The target is a bacterial MepB domain-containing protein.

Target sequence: MTNRPWDILGLAQAPVPEAESADYGAGRAELHGLRLVLRIARTTPTKIGQFFTVWKRPHPGAAIAPLDDGDAVDAVIVAVADGGRHGYFIFSRAVLLERGVMSRAGMGGKRALRVYAPWCVPASSQAQRTQRWQGACFVAAGDRSGLEKQLEKLPDGAG

Starting minibinder: MDKWEKLKKLRKAMLNYAKADEELKAMVEELIKSLEEFGVFVKEDPDNDEEEKKQIKKEKKEIKKEFKKIMTDSEEIEELFEDFIDN

Computed backbone of the complex, before any changes:
């Protein structure tokens, strides 16, 4: 028996799939007026943690670019799983801007991100610093109280 | 120049090279997707150890094989490609 990874969100409508980053379960959803980008991170053969792409293609034929502070995105939610362990990162717009994942007026930003769930044990200091800030955004599967707390951090969808 | 600006220039040059040749254009478009993915893994996925450096070398080799299939005679495109893939 398997649940779809997004059932925990209680979405009124199923996510709208996106072709860009489809290998990472890319989709868009709305939750109480909040505009969400959805991803499923993947384990890769040579590195600990999990990885996903999060670029946009501004129009057909354009080069890929990071999500930008002008985009209609309030949060990126990333499902992670490793063996029997499951969880979610809920990255608010504010966190994405603070950590340089979302670009500002087209400057900076990232087209992909590696995430380190709490069960990961990264060796490098850079990965450990990354895990620490990501950990503040993490919710274990089944932690309804933690999920509600993370969602309360997101701005009101009405503005 | 960062890697994404290099890719933008290379992409433009390769598409101009293909012109109206639909078969060549399709090959160029496939290579561009491979270059985008490679750039993401190299630029956006930090902390490469020795095993990952070996994997990156393998991926460079495969992309270089794909590039050679285009059989470009453009010195400009070859220089842009080598700068992107190796730097």
């Amino acid at each position: 028996m398997t649940n779809r990874p997004w059932d925990i969100l209680g979405l009124a409508q199923a996510p709208v799939p996106e072709a860009e980053s489809a290998d990472y379960g890319a989709g868009r959803a709305e939750l109480h007026g909040l505009r969400l980008v959805l991803r499923i991170a993947r384990t890769t053969p040579t590195k600990i943690g999990q990885f996903f792409t999060v670029w946009k293609r501004p129009h057909p034929g354009a080069a890929i670019a990071p999500l930008d502070d002008g985009d209609a995105v309030d949060a990126v939610i990333v499902a992670v799983a490793d063996g029997g362990r499951h969880g979610y990162f809920i990255f608010s717009r504010a966190v994405l801007l603070e950590r340089g994942v979302m670009s500002r007026a087209g400057m900076g930003g990232k087209r992909a991100l590696r995430v380190y769930a709490p069960w990961c044990v990264p060796a490098s200091s850079q990965a450990q610093r990354t895990q620490r800030w990501q950990g503040a955004c993490f919710v274990a599967a089944g932690d309804r109280s933690g999920l509600e707390k993370q969602l309360e951090k997101l701005p009101d969808g009405a503005g | 120049m960062d890697k994404w600006e290099k890719l933008k220039k290379l992409r433009k040059a390769m598409l101009n090279y293909a012109k109206a040749d639909e078969e060549l254009k399709a090959m160029v478009e496939e290579l561009i997707k491979s270059l985008e993915e490679f750039g993401v893994f190299v630029k956006e996925d930090p902390d490469n150890d020795e095993e990952e450096k070996k994997q990156i070398k393998k991926e460079k080799k495969e992309i270089k094989k794909e590039f050679k299939k285009i059989m470009t005679d453009s010195e400009e495109i070859e220089e842009l490609f080598e700068d992107f893939i190796d730097n």

All structures and binding effects described here are computed predictions, not laboratory measurements.

## Candidate 1: E44R

The binder's Glu44, in helix 2, touches the target's Lys110 and holds Arg111 through a salt bridge and a backbone hydrogen bond. What happens when its charge is reversed?

Result: Predicted affinity decreases sharply. The binder no longer settles into a reliable pose, probably because arginine repels these positive neighbours.

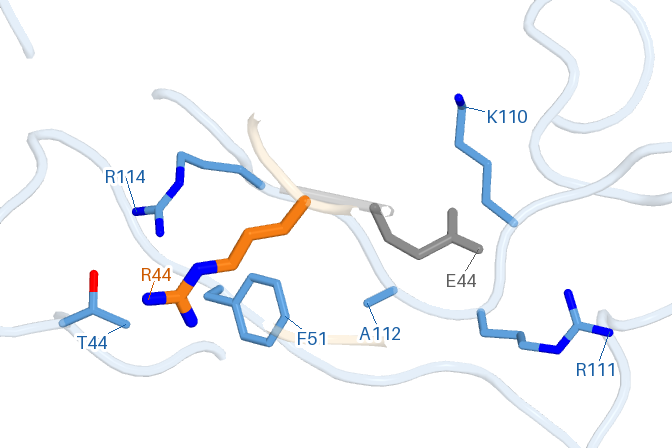
E44R near target Lys110, Arg111 and Arg114, with the old side chain gray, the new one orange and target residues blue. In every panel, a dashed line is a polar contact in that particular model; a bond that most other predictions lack is treated as absent in the text.

## Candidate 2: N48D

Asn48, in a binder loop, hydrogen-bonds to the target's Lys47. How does aspartate compare?

Result: It underperforms badly in silico, and its placement is uncertain. Aspartate seems a natural partner for lysine, but more negative charge may unsettle a loop already carrying Asp45 and Asp47.

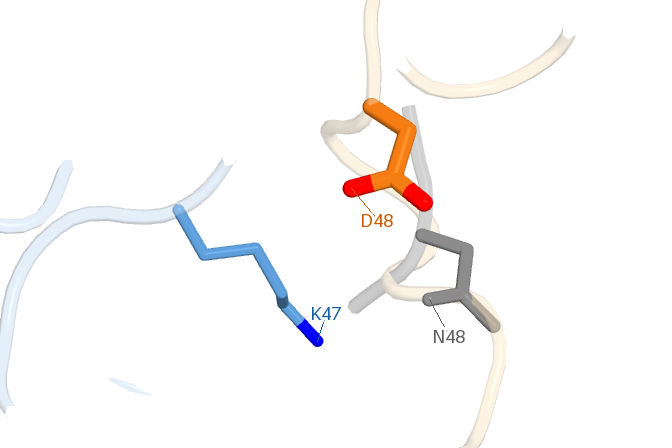
N48D beside target Lys47, overlaid on the earlier design's pose.

## Candidate 3: E36W

Glu36, in helix 2, forms a salt bridge with the target's Arg57 and rests against Ile64. Does tryptophan suit this spot?

Result: The change is expected to hurt greatly. No convincing arrangement emerges, plausibly because the ring adds bulk while leaving Arg57 without its charged partner.

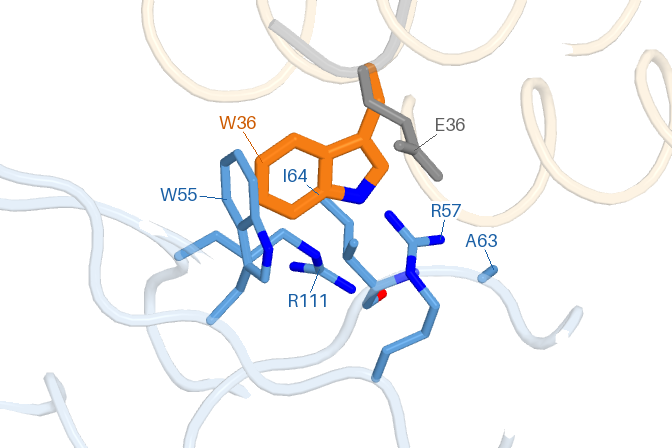
E36W near target Trp55, Arg57 and Ile64, overlaid on the earlier design's pose.

## Candidate 4: R11Q

Arg11, in helix 1, hydrogen-bonds to the backbone of the target's Gly61 and touches Ala62. What does glutamine do here?

Result: Predicted affinity increases, making this the best design so far. Gln11 keeps the Gly61 bond. The binder's Lys8 now reaches Ala63 and its Val40 reaches Ala112, although Glu44 loses its salt bridge. A shorter, neutral hydrogen-bond donor may let the helix sit more comfortably against this target loop.

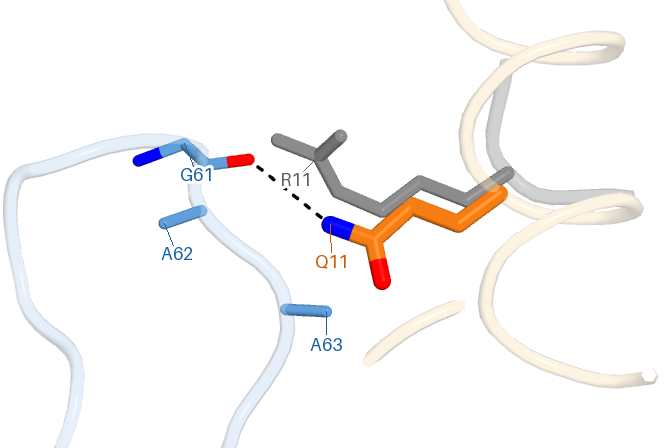
R11Q beside target Gly61, Ala62 and Ala63.

## Candidate 5: D45L

The binder's loop residue Asp45 lies against the target's Phe51 and forms salt bridges with Lys47 and Arg114. How does leucine fare?

Result: It falls far short in silico. Leu45 retains only the Phe51 contact. The binder's Asp47 picks up a salt bridge to Lys47, and Glu44 regains its bridge to Arg111 while losing the backbone bond there. These shifts apparently cannot replace an acid seated between positive side chains.

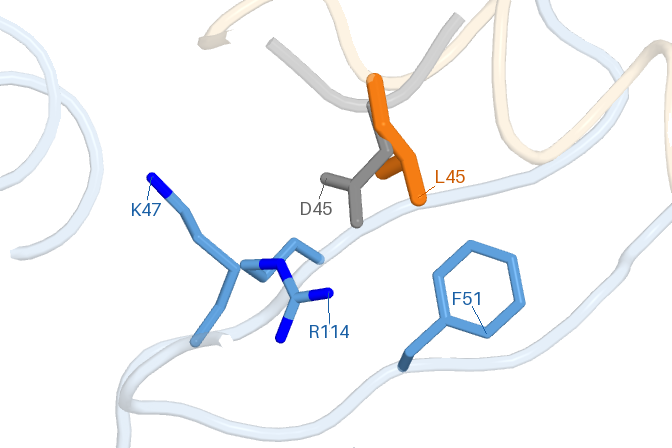
D45L among target Lys47, Phe51 and Arg114.

## Candidate 6: F41H + K54E

Phe41, in helix 2, leans on the target's Phe51, while Lys54, in helix 3, has no lasting target contact. What do histidine and glutamate do together?

Result: The pair is expected to help, and both changes join R11Q in the best design so far. Neither new residue steadily touches the target, but Glu44 recovers its salt bridge with Arg111. A more negative binder may suit this positive surface, though neither change can be credited alone.

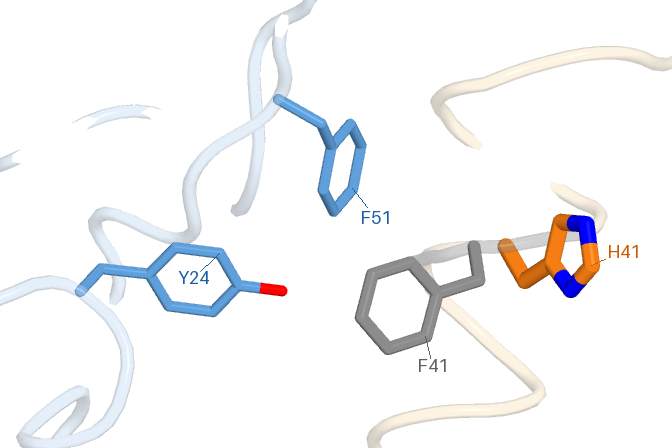
F41H near target Tyr24 and Phe51.

## Candidate 7: V40I

Val40, in helix 2, nestles against the target's Trp55, Arg111 and Ala112. What does a slightly larger side chain do?

Result: Predicted affinity is essentially unchanged, so valine stays. Ile40 touches Phe51 and Ile64 instead, and Glu44 loses a hydrogen bond to the backbone of Ala112. The gains and losses may roughly cancel.

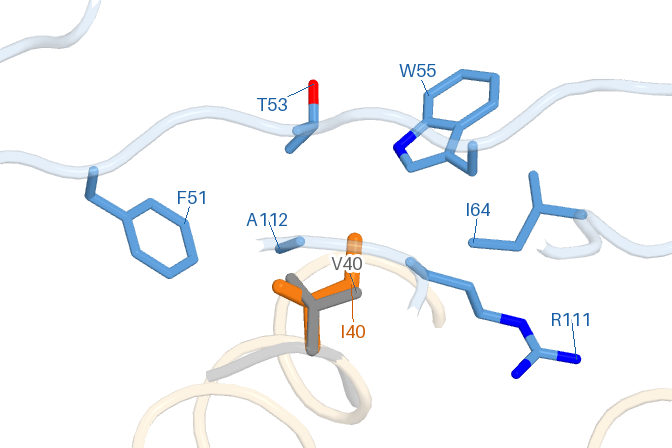
V40I among target Phe51, Trp55, Ile64, Arg111 and Ala112.

## Candidate 8: K33R

Lys33, in helix 2, makes no sustained contact with the target. Does arginine make a difference?

Result: The two perform about equally in silico, and lysine is kept. Arg33 also stays clear of the target, so an exchange that preserves charge probably matters little here.

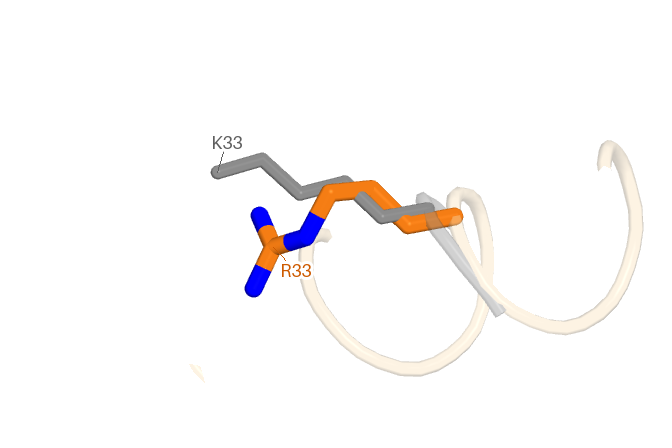
K33R, with no target residue close enough to draw.

## Candidate 9: L31F

Leu31, also in helix 2, has no regular partner on the target. What follows from putting phenylalanine there?

Result: The change is expected to hurt substantially. Phe31 makes no steady target contact either, and the binder's Val40 gains one with Phe51. The contacts do not explain the drop, though the ring might disturb the binder's own packing.

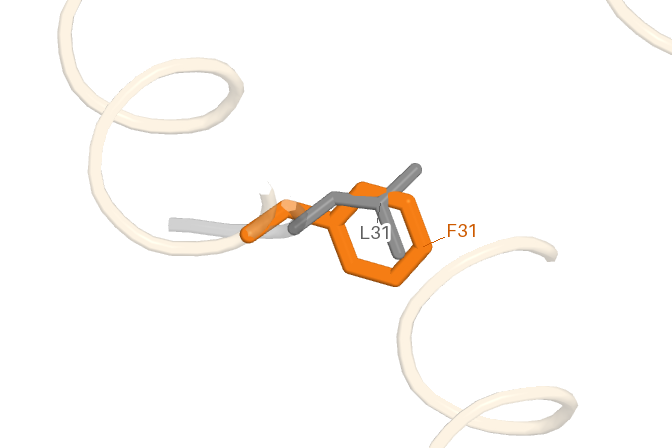
L31F, with no target residue within drawing range.

## Candidate 10: L15Q

Leu15, in helix 1, rests against the target's Gly61. How does a polar side chain compare?

Result: Gln15 outperforms leucine in silico and is carried into the best design so far. It hydrogen-bonds to the backbone of Gly61. Glycine offers little for a greasy side chain to grip, so bonding to its backbone is likely the better use of this position.

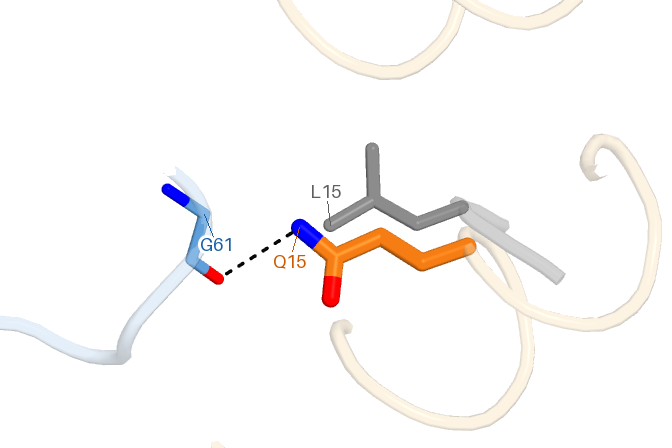
L15Q beside target Gly61.

## Candidate 11: E44M

The binder's Glu44 now touches Lys110, forms a salt bridge with Arg111 and hydrogen-bonds to the target backbone at Arg111 and Ala112. What happens with uncharged methionine?

Result: Predicted affinity decreases steeply. Met44 only grazes Ala112, and the neighbouring binder loop rearranges its contacts, with Asp45 losing touch with Phe51. Together with E44R, this suggests that avoiding repulsion is not enough: the site favors an acid that also accepts backbone hydrogen bonds.

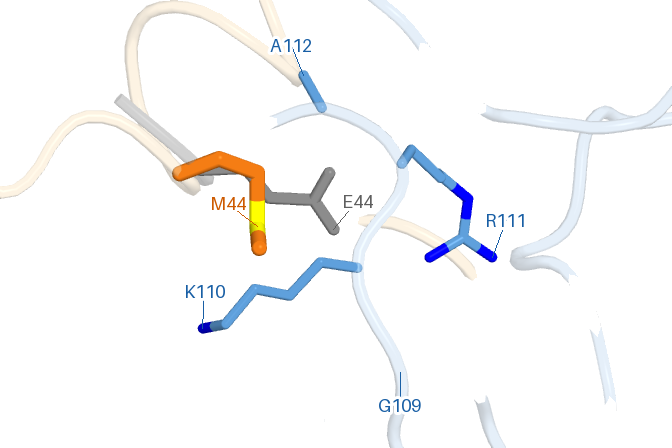
E44M near target Lys110, Arg111 and Ala112.

## Candidate 12: V40I

The binder's Val40 still contacts Trp55, Arg111 and Ala112. How does isoleucine fare now that Gln15 is present?

Result: This time it is expected to hurt. Ile40 keeps those contacts and adds Phe51, but Glu44 loses its Arg111 salt bridge and its Ala112 backbone bond. The extra bulk may nudge Glu44 out of position, at a cost that depends on the rest of the design.

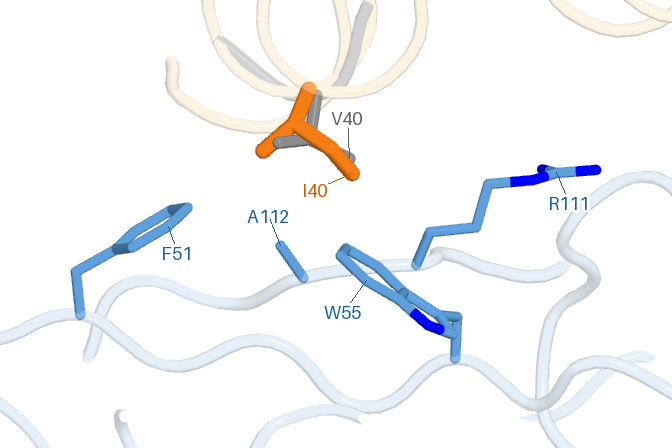
V40I among target Phe51, Trp55, Arg111 and Ala112.

## Candidate 13: W4F + N48D

Trp4, in helix 1, lies against the target's Ile64 and Arg111, and the binder's Asn48 bonds to Lys47. What do a smaller ring and an added acid do together?

Result: The combination underperforms in silico. Phe4 keeps Arg111 but loses Ile64, and Asp48 has no stable target contact. The binder's Glu52 gains a salt bridge to Lys47, but Pro46 and Asp47 lose their hydrogen bonds to Lys47 and Ser124, respectively. Either change could contribute, although N48D alone is already predicted to be harmful in the starting design.

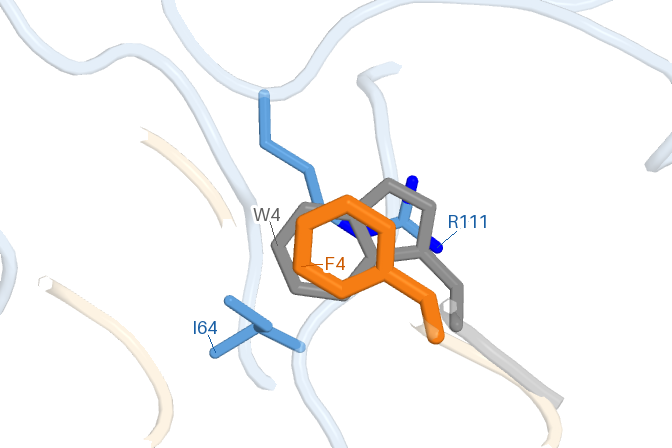
W4F beside target Ile64 and Arg111.

## Candidate 14: V40I + K43Y

Val40 meets the target's Trp55, Arg111 and Ala112, while Lys43, further along helix 2, has no persistent target contact. How does isoleucine fare alongside tyrosine?

Result: Predicted affinity decreases. Ile40 touches only Phe51, and Tyr43 finds no steady partner. Glu44 again loses its salt bridge and its Ala112 bond. This resembles V40I alone, so tyrosine's own effect is unclear.

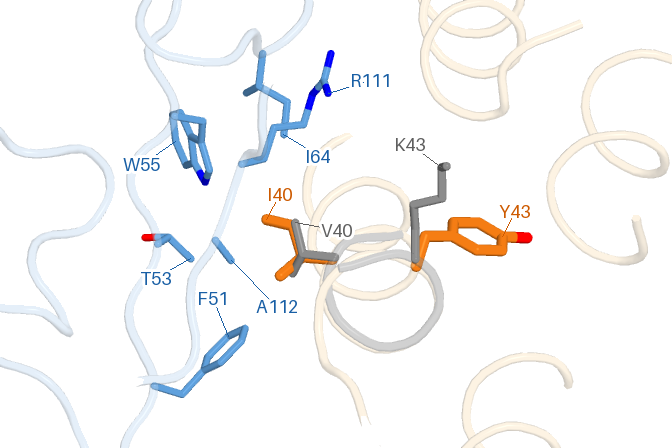
V40I + K43Y near target Phe51, Trp55, Arg111 and Ala112.

## Candidate 15: V40I + N48D

The binder's Val40 sits against Trp55, Arg111 and Ala112, and its Asn48 hydrogen-bonds to Lys47. What happens when both change at once?

Result: The pair is expected to hurt. Ile40 trades Ala112 for Phe51, and Asp48 lets go of Lys47. Hydrogen bonds from the binder's Pro46, Asp47 and Glu52 to the target's Lys47, Ser124 and Thr46, respectively, also disappear. The loop losses echo W4F + N48D, hinting that Asn48 helps organize this region.

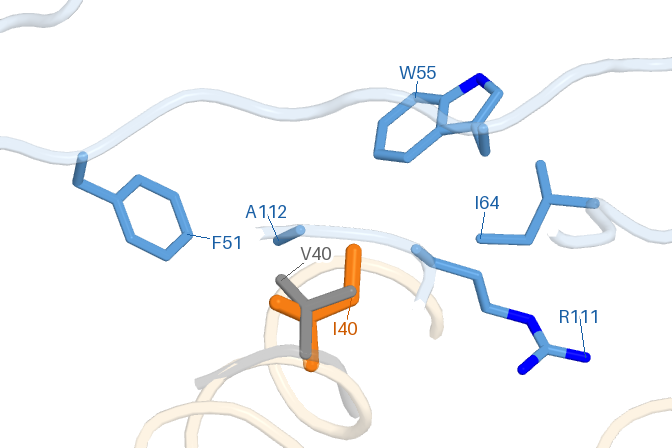
V40I among target Phe51, Trp55, Ile64, Arg111 and Ala112.

## What the predictions favor

The overall best is candidate 10, which carries R11Q + L15Q + F41H + K54E. It far outperforms the starting design in silico, and its interface is modelled with confidence.

Final sequence: MDKWEKLKKLQKAMQNYAKADEELKAMVEELIKSLEEFGVHVKEDPDNDEEEKEQIKKEKKEIKKEFKKIMTDSEEIEELFEDFIDN

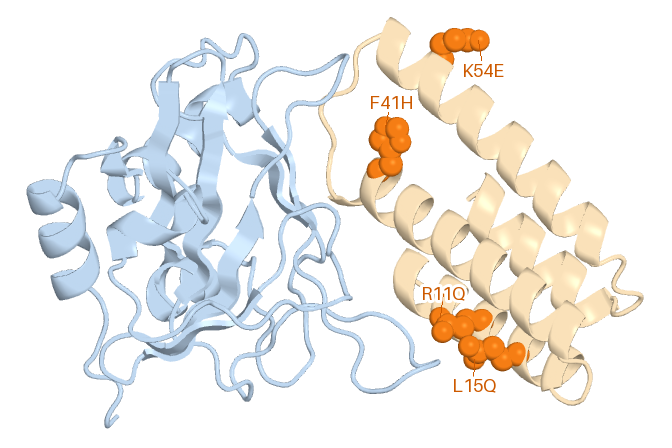
The final complex, with the target pale blue, the binder pale orange and side chains that differ from the start shown as orange spheres.

The predictions favor binder acids facing the target's positive residues: Glu36 at Arg57, Glu44 at Arg111 and the adjoining backbone, and Asp45 between Lys47 and Arg114. Position 48 does better with neutral asparagine bonding to Lys47, even though that partner is positive.

Along the target's Gly61 loop, glutamines at binder positions 11 and 15 are preferred, supplying uncharged hydrogen bonds to the backbone. Compact Val40 suits the patch formed by Trp55, Arg111 and Ala112. Trp4 covers Ile64 and Arg111, though its value is never tested alone, and His41 and Glu54 are supported only as a pair.

The changes to avoid are hydrophobic replacements for the acids at 36, 44 and 45, positive charge at 44, and aspartate at 48. Added bulk also calls for caution: isoleucine at 40 is neutral at best, and phenylalanine at 31 is predicted to be costly even without steady contact with the target.